# Side-chain swaps in an antibody Fv against the RecR Toprim domain

An exposed leucine, set between a proline and an aspartate in a short helical turn, marked the binding site on the Toprim domain of recombination protein RecR from Halorhodospira halophila. The binder was a 225-residue antibody Fv. All structures and outcomes here were computed, and none was checked by experiment.

Target sequence: TLLCVVESSADVFALEQATDFQGLYFVLGGALSPLDGIGPEELGLDRLQQRLEAGEVEEIILATNPTIEGEATAHYVQSLAAERGVRTTRIAHGVP

Starting design: VH: QITLKESGPTLVKPTQTLTLTCTFSGFSLSDADALGSWIRQPPGKALEWLASITSNDPGAYNPSLKSRLTVTKDTSKNQVVLTMTNMDPVDTATYYCARMGFWNPHYWGQGTLVTVSS VL: DIQMTQSPSSLSTSVGDRVTITCRASQDISFLLAWYQQKPGKAPKLLIYDATKLHSGVASRFSGSGSGTDFTFTISSLQPEDVATYFCQQGYRIGYTFGQGTKLEIK

Computed backbone of the complex, before any changes:
Amino acid sequence: TLLCVVESSADVFALEQATDFQGLYFVLGGALSPLDGIGPEELGLDRLQQRLEAGEVEEIILATNPTIEGEATAHYVQSLAAERGVRTTRIAHGVP
Amino acid sequence: QITLKESGPTLVKPTQTLTLTCTFSGFSLSDADALGSWIRQPPGKALEWLASITSNDPGAYNPSLKSRLTVTKDTSKNQVVLTMTNMDPVDTATYYCARMGFWNPHYWGQGTLVTVSS
Amino acid sequence: DIQMTQSPSSLSTSVGDRVTITCRASQDISFLLAWYQQKPGKAPKLLIYDATKLHSGVASRFSGSGSGTDFTFTISSLQPEDVATYFCQQGYRIGYTFGQGTKLEIK
Repeated sequence: TLLCVVESSADVFALEQATDFQGLYFVLGGALSPLDGIGPEELGLDRLQQRLEAGEVEEIILATNPTIEGEATAHYVQSLAAERGVRTTRIAHGVP
Repeated sequence: QITLKESGPTLVKPTQTLTLTCTFSGFSLSDADALGSWIRQPPGKALEWLASITSNDPGAYNPSLKSRLTVTKDTSKNQVVLTMTNMDPVDTATYYCARMGFWNPHYWGQGTLVTVSS
Repeated sequence: DIQMTQSPSSLSTSVGDRVTITCRASQDISFLLAWYQQKPGKAPKLLIYDATKLHSGVASRFSGSGSGTDFTFTISSLQPEDVATYFCQQGYRIGYTFGQGTKLEIK
């Protein structure tokens, strides 16, 4: 199936209004920040990894914000997905 | 080509404040993904991260040294500056600046040895 | 604080041999581990990041594997220019701790 990774519930709302996306969402509740001590466990990325290992996800859409934290998060998820043969696509949102 | 160069004093007396400057070439500190760091290595010992600075943040610091460290930047000169107060002989080390990837240094300066002695 | 323990502390072997160095983290650090090469009097040089990814310009004889707490760095066929100290570094949590290093020499 198709999974869209976002930082917050507000992002889900924005994407639902802007697109006809028919897949599922994974809401992080933030973004990775090793400098501020927000790591993968704080964002539930172990659960995302488990879903990828179960083999039900065919593609991930990375819709984290275009900030250094959002890009670091996208990079982390891309690496998890690549290790498991899951395709990723990076999109930006919130662009003026 | 990305290069980094450390500059500053090589000899400091105990209790004095150390100020080191890192000058970047081959990229701009005003770039949104520019992340700089300071790391030191005492002679014969492991590397120790000191501080990092982002394009728009006041900096992040090694918690064990935070009260003694300040990192700032001057984007017009493409420089990052480290200040470390109350120097002690145990702070003798080679000090490196680095350009970070997301979670680790990717490009390192040559380093500068700072000796702290009377 | 995440401790990074390397094994062995030193290693002496022959040109052409396969070299293996391990790094153990005191807690799960996912894949956020890097390997560096440092020659005497020189700055560290990044070889491997994200546990397995070769940094730009690094020879293909270098590789990394592992995730979680146990990581391995390999030189498939040792060359004379590979004499150096090698160390790992975790990027998972602030502090970015480094291993104590492994000194590699040629017999």

Numbering runs sequentially along each chain, without an antibody scheme. Binder residues are labelled heavy or light, and all others belong to the target.

In the starting model, target L35 lay among heavy L35, heavy S52, heavy A60, light I94 and light Y96. Heavy F102 and heavy W103 reached target L32, P34 and the helix around A72. CDR-L1 covered target Y76, and light R93 formed a salt bridge with E41. Each step was made on the baseline, the best design up to that point, and compared with it.

## Step 1: heavy P58K

Heavy P58K in the binder was expected to lower affinity for RecR. The proline, in CDR-H2, had no stable contact with the target, and the lysine variant could not be placed with confidence. Contacts did not explain the loss, although proline restricts the backbone and may have helped shape the loop. The swap was dropped.

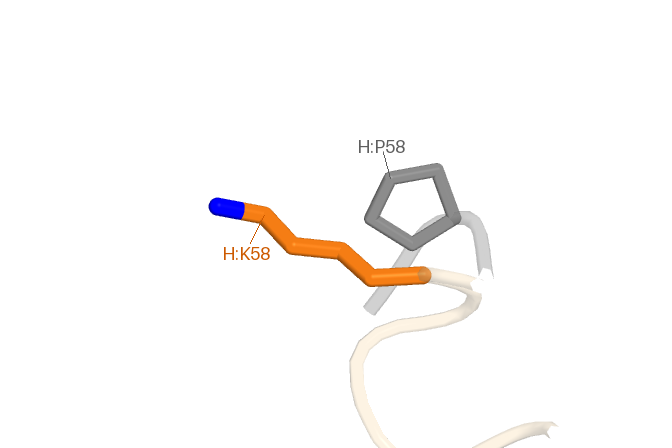
Heavy P58K laid onto the baseline pose, with the old side chain gray and the new one orange; target residues, blue in close-ups, were too distant to be drawn. The close-ups each come from a single predicted structure, whose polar contacts are dashed; the description keeps to bonds found in a majority of the models.

## Step 2: heavy F102L

The prediction for heavy F102L against RecR was unfavorable. The CDR-H3 phenylalanine had rested against E71, A72 and H75 on a target helix, whereas leucine gave no reliable pose. Leucine is also hydrophobic, but it lacks the broad, flat ring that probably suited the surface around the small A72. Phenylalanine was retained.

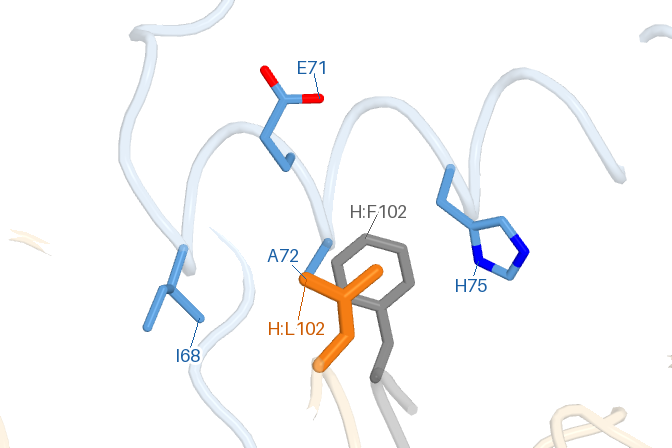
Heavy F102L beside target I68, E71, A72 and H75.

## Step 3: light F31I

Scoring light F31I suggested poorer binding to the target. This CDR-L1 phenylalanine had lain against Y76 and S79, and with isoleucine the modelled complex became uncertain. An aromatic ring can cover a tyrosine more broadly than a short, branched side chain can, which may account for the difference. The baseline was unchanged.

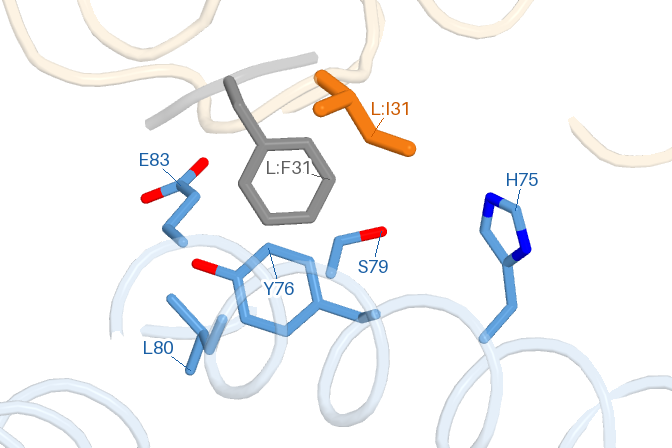
Light F31I with target H75, Y76, S79, L80 and E83.

## Step 4: heavy F102Y and light Y96I

For the variant with heavy F102Y and light Y96I, binding was expected to be weaker than the baseline's. Heavy F102 had contacted E71, A72 and H75, while light Y96 in CDR-L3 had covered target P34 and L35. No dependable pose emerged. One swap added a polar hydroxyl and the other removed a ring from a nonpolar patch, so either could have contributed. Neither was kept.

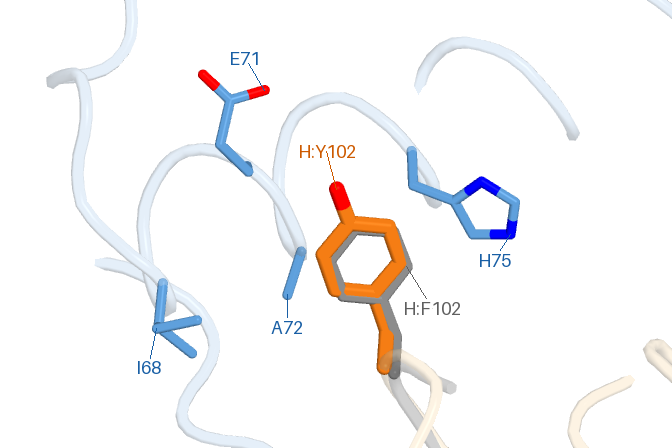
Heavy F102Y near target I68, E71, A72 and H75.

## Step 5: heavy L35R

In essence, heavy L35R pushed predicted binding upward. Like the leucine before it, this CDR-H1 arginine lay against target L35, but the pose shifted. Heavy S52 gained a hydrogen bond to the backbone of target L35, and heavy T54 and heavy N56 gained hydrogen bonds to D36. In exchange, heavy A60 lost its packing with target L35, heavy F102 with E71, and heavy W103 with A72.

Arginine's hydrocarbon stem can stand in for leucine while its charged end reaches farther out. The benefit probably came through the new seating, which gave the D36 carboxylate partners in CDR-H2. This variant became the baseline.

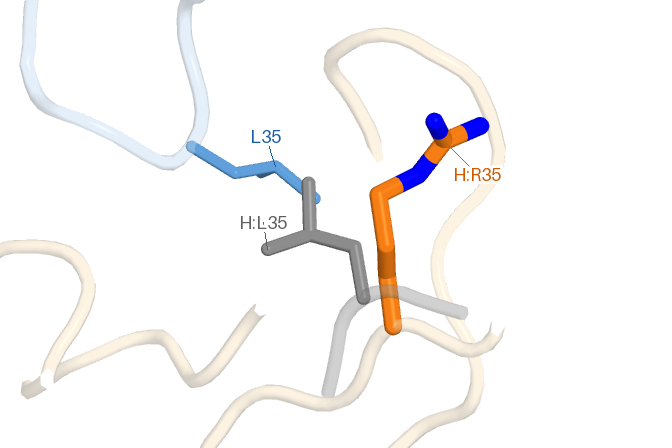
Heavy L35R at target L35, with the old binder laid onto the new pose.

## Step 6: light K53T and light I94L

Together, light K53T and light I94L were expected to raise affinity for the target. Light K53 in CDR-L2 had only grazed H75, and the threonine made no lasting contact. Light I94 in CDR-L3 had touched G37 and E42, with a backbone hydrogen bond to E42, whereas the leucine just brushed G37.

Elsewhere, heavy T54 settled against D36, while light Y92 lost a backbone hydrogen bond with E41 and light R93 lost its packing there. These changes did not readily explain the gain, and neither swap was tested alone. Both were carried forward.

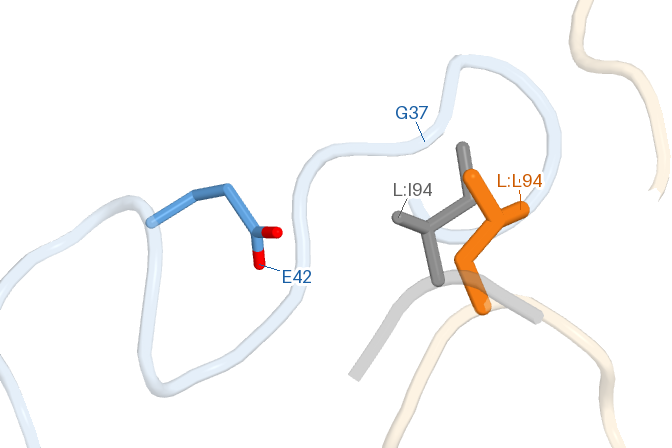
Light I94L beside target G37 and E42.

## Step 7: light Y92F

Light Y92F was computed to be unfavorable for binding RecR. Both rings lay against P40 and E41 from this CDR-L3 position, so the contacts left the loss unexplained. The only chemical difference was the hydroxyl, which may have suited the polar surroundings of the glutamate. Tyrosine stayed.

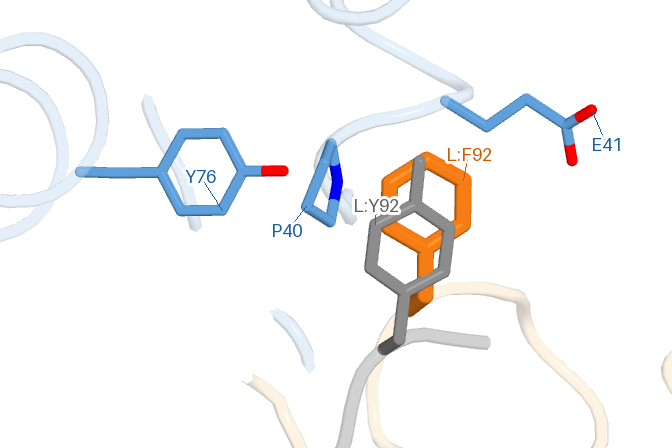
Light Y92F with target P40, E41 and Y76.

## Step 8: light S30Y

Modelling light S30Y suggested much poorer binding to the target. The small CDR-L1 serine had sat directly against Y76, and the variant could not be positioned reliably. A bulky ring probably found too little room between the loop and the target helix. The swap was discarded.

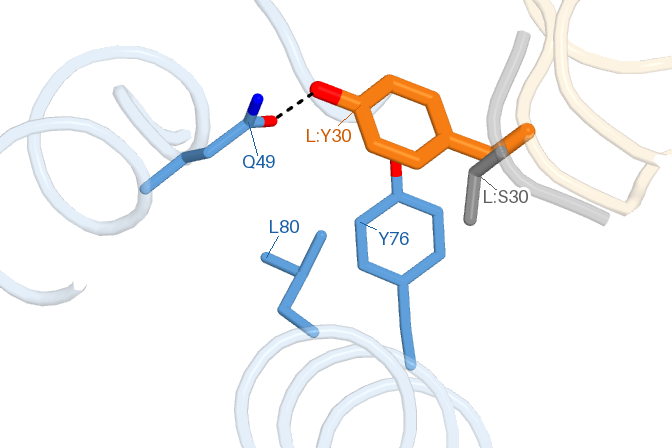
Light S30Y near target Q49, Y76 and L80.

## Step 9: light D28S and light F31A

With light D28S and light F31A, binding was expected to be weaker than the baseline's. Light D28 had made only glancing contact with Q49, while light F31 had spanned H75, Y76 and S79. Neither new CDR-L1 residue engaged the target consistently. Loss of the ring would agree with step 3, but the paired swaps could not be separated. Both were dropped.

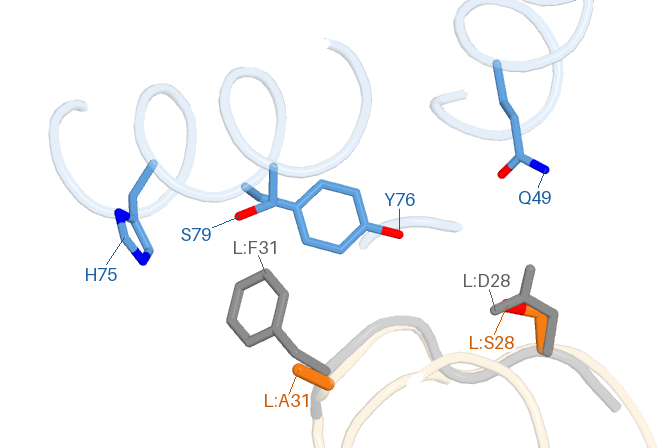
Light F31A and light D28S with target Q49, H75, Y76 and S79.

## Step 10: heavy S37T

Heavy S37T pushed predicted binding sharply downward. The serine, at the end of CDR-H1, had just reached target L35, and threonine left the pose unresolved. Threonine adds only a methyl group, but it branches close to the backbone, where it may have crowded the pocket around the target leucine. The baseline kept serine.

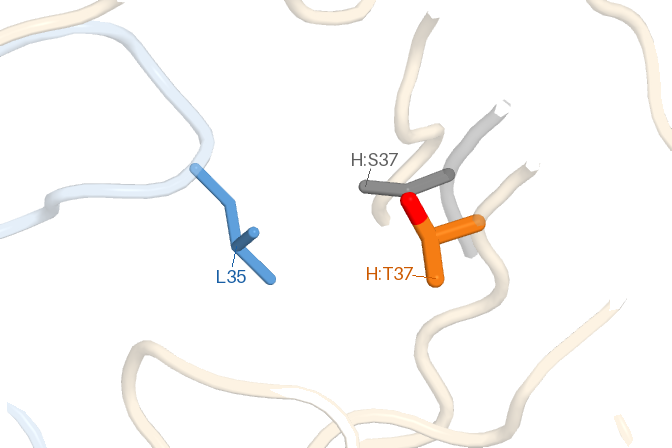
Heavy S37T beside target L35.

## Step 11: heavy A60R and heavy M100V

Heavy A60R and heavy M100V were together expected to lower affinity greatly. Heavy A60 in CDR-H2 had shared a backbone hydrogen bond with target L35 and touched D36, while heavy M100 in CDR-H3 had lain against that leucine. The variant yielded no trustworthy complex. Arginine may have been too large for so close an approach, even beside an aspartate, or valine too short to replace methionine. Neither swap was adopted.

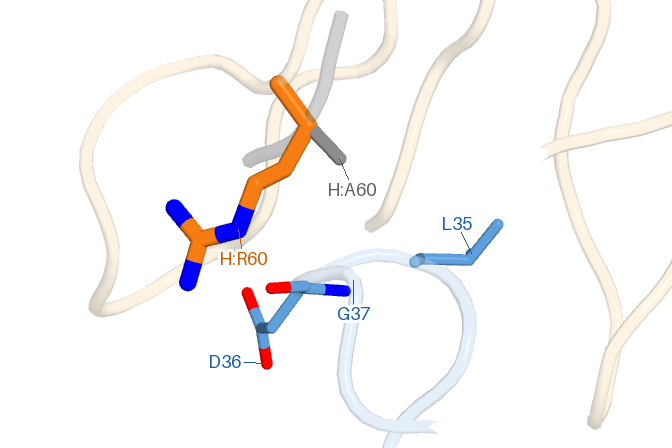
Heavy A60R laid onto the baseline pose, with target L35, D36 and G37.

## Step 12: light Y92W

The prediction for light Y92W against RecR was strongly unfavorable. Tyrosine had rested on P40 and E41, whereas the tryptophan variant had no well-defined pose. Its wider double ring may not have fitted. Taken with step 7, this suggested that an aromatic ring alone was insufficient here, and tyrosine was retained.

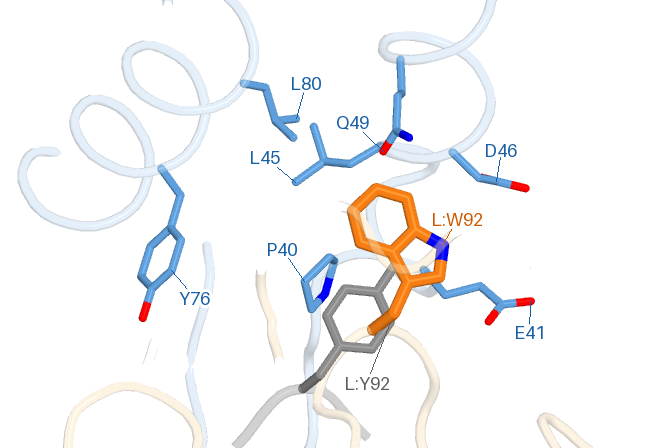
Light Y92W among target residues including P40, E41, Q49 and Y76.

## Step 13: heavy W103I

Scoring heavy W103I suggested far poorer binding to the target. The CDR-H3 tryptophan had lain against P34, and with isoleucine the binder could not be confidently placed. Proline rings sit well on aromatic faces, and isoleucine presumably offered no equivalent surface. The baseline stood.

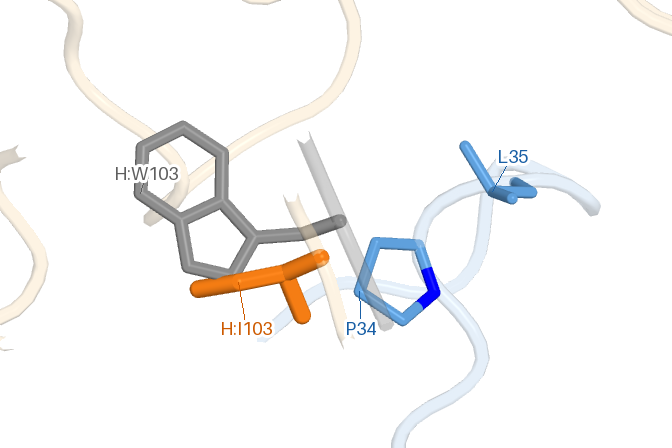
Heavy W103I laid onto the baseline pose, with target P34 and L35.

## Step 14: light G95P

For the light G95P variant, binding was expected to be much stronger than the baseline's. Neither glycine nor proline at this CDR-L3 position held a contact with the target. The neighboring light Y96 gained packing against target L35, giving up its packing with P34 and its hydrogen bond to that residue's backbone. Heavy A60 lost its contact with D36.

These exchanges hardly accounted for so large a gain. Replacing the most flexible residue with the most constrained may have held the loop in a shape suited to the site. The variant became the baseline.

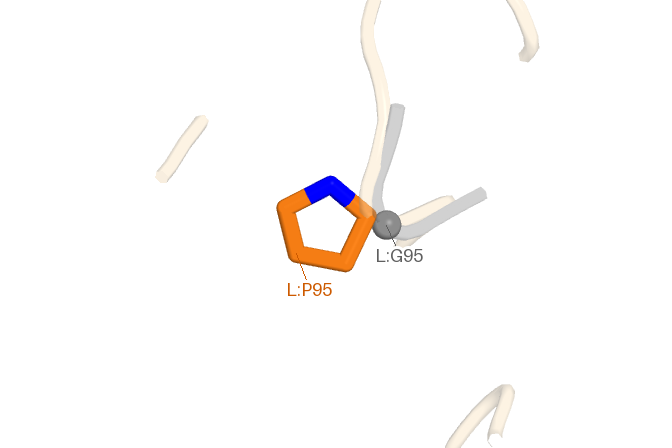
Light G95P, with no target residue near enough to be drawn.

## Step 15: heavy W103S

Overall, heavy W103S moved modelled binding downward. Serine only skimmed P34, which tryptophan had covered, and the pose shifted. Heavy R35 left target L35, and the hydrogen bonds from heavy S52 to that leucine's backbone and from heavy T54 to D36 were lost. Light F31 gained contact with H75, and heavy D33 met I68 but came close to the similarly charged E69. As in step 13, the large ring appeared to help seat the binder. The swap was not kept.

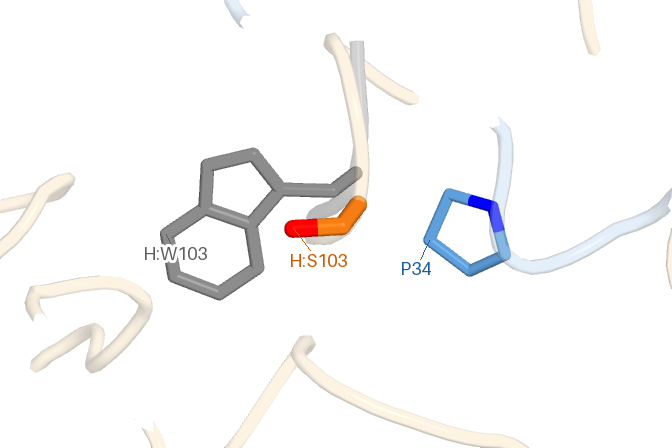
Heavy W103S at target P34, with the old binder laid onto the new pose.

## Step 16: heavy R35L

Heavy R35L, a return to the starting residue, was expected to lower affinity substantially. In this baseline, the arginine both lay against target L35 and formed a salt bridge with E69. Leucine preserved only the nonpolar contact. Heavy S52 also lost its hydrogen bond to the target L35 backbone, and heavy T54 lost both its hydrogen bond and its packing with D36. This mirrored step 5 and suggested that arginine supported the CDR-H2 contacts as well as its own. It was retained.

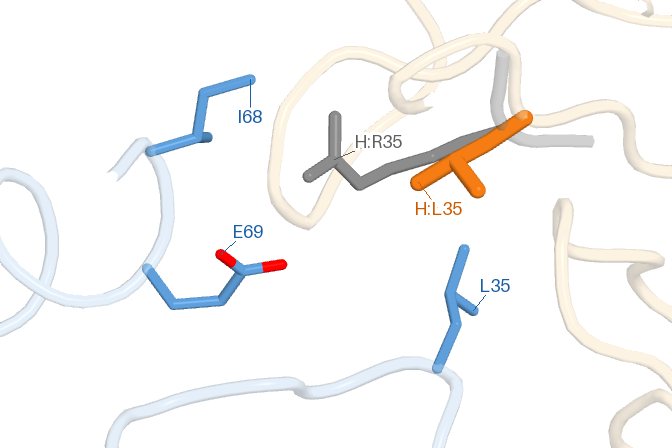
Heavy R35L with target L35, I68 and E69.

## Step 17: heavy F102Y

Heavy F102Y on its own was computed to be strongly unfavorable. By now the phenylalanine sat among target L32, P34, I68, E69 and A72. Tyrosine lay instead against E71, A72 and H75, in a shifted pose with contacts resembling the starting ones. Heavy A60 regained packing with target L35, and heavy W103 with A72. Heavy R35, however, moved from target L35 to I68, and heavy S52 and heavy T54 lost their hydrogen bonds to target L35 and D36. The mostly nonpolar pocket probably could not accommodate a hydroxyl. The swap was dropped.

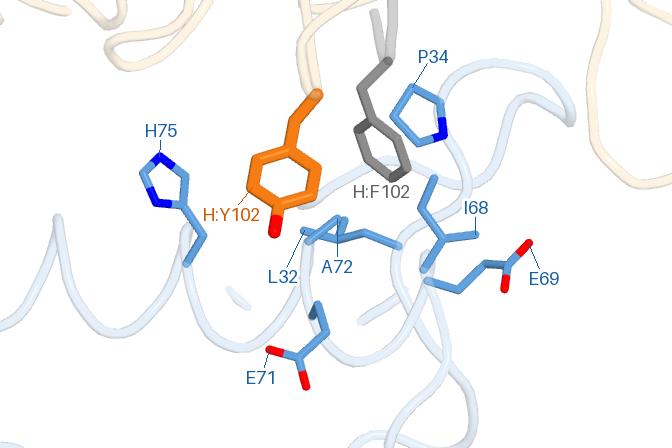
Heavy F102Y with target L32, P34, I68, E69, E71, A72 and H75.

## The final design

The best design in the series was that of step 14, carrying heavy L35R, light K53T, light I94L and light G95P. Its predicted binding was far better than the starting design's, and its interface was modelled with confidence.

Final design: VH: QITLKESGPTLVKPTQTLTLTCTFSGFSLSDADARGSWIRQPPGKALEWLASITSNDPGAYNPSLKSRLTVTKDTSKNQVVLTMTNMDPVDTATYYCARMGFWNPHYWGQGTLVTVSS VL: DIQMTQSPSSLSTSVGDRVTITCRASQDISFLLAWYQQKPGKAPKLLIYDATTLHSGVASRFSGSGSGTDFTFTISSLQPEDVATYFCQQGYRLPYTFGQGTKLEIK

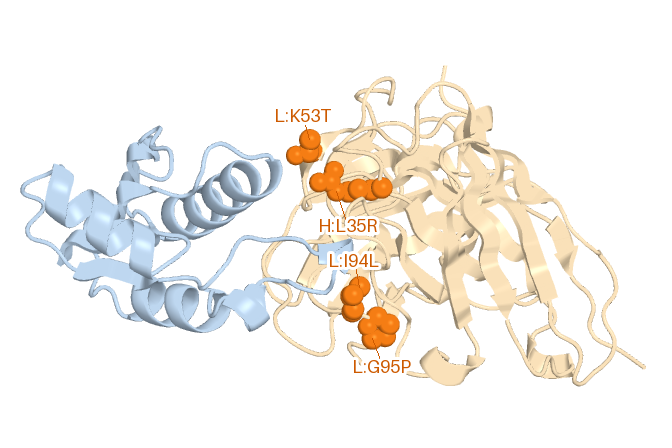
The whole final complex, with the target pale blue, the binder pale orange and the side chains that differ from the start as orange spheres.

## What the target wanted from a binder

The predictions favored a close fit around target P34, L35 and D36. Heavy R35, heavy M100 and light Y96 surrounded the leucine, while heavy S52 and heavy A60 hydrogen-bonded to its backbone. The small polar side chains of heavy T54 and heavy N56 paired with D36. Arginine was preferred to leucine at heavy 35, where it offered both nonpolar contact and a charge to meet E69.

Aromatic preferences were specific: phenylalanine at heavy 102 for the pocket between L32 and A72, tryptophan at heavy 103 over P34, phenylalanine at light 31 against Y76, and tyrosine at light 92 beside P40 and E41. Light R93 supplied a salt bridge to E41, though it was never varied. Proline was strongly favored over glycine at light 95, probably for loop shape, and light T53 and light L94 were supported only as a pair.

The predictions argued against adding bulk at light S30 or heavy S37, removing the interface rings, or exchanging them even for close relatives at heavy 102 and light 92. They also disfavored lysine in place of heavy P58, and heavy A60R combined with heavy M100V.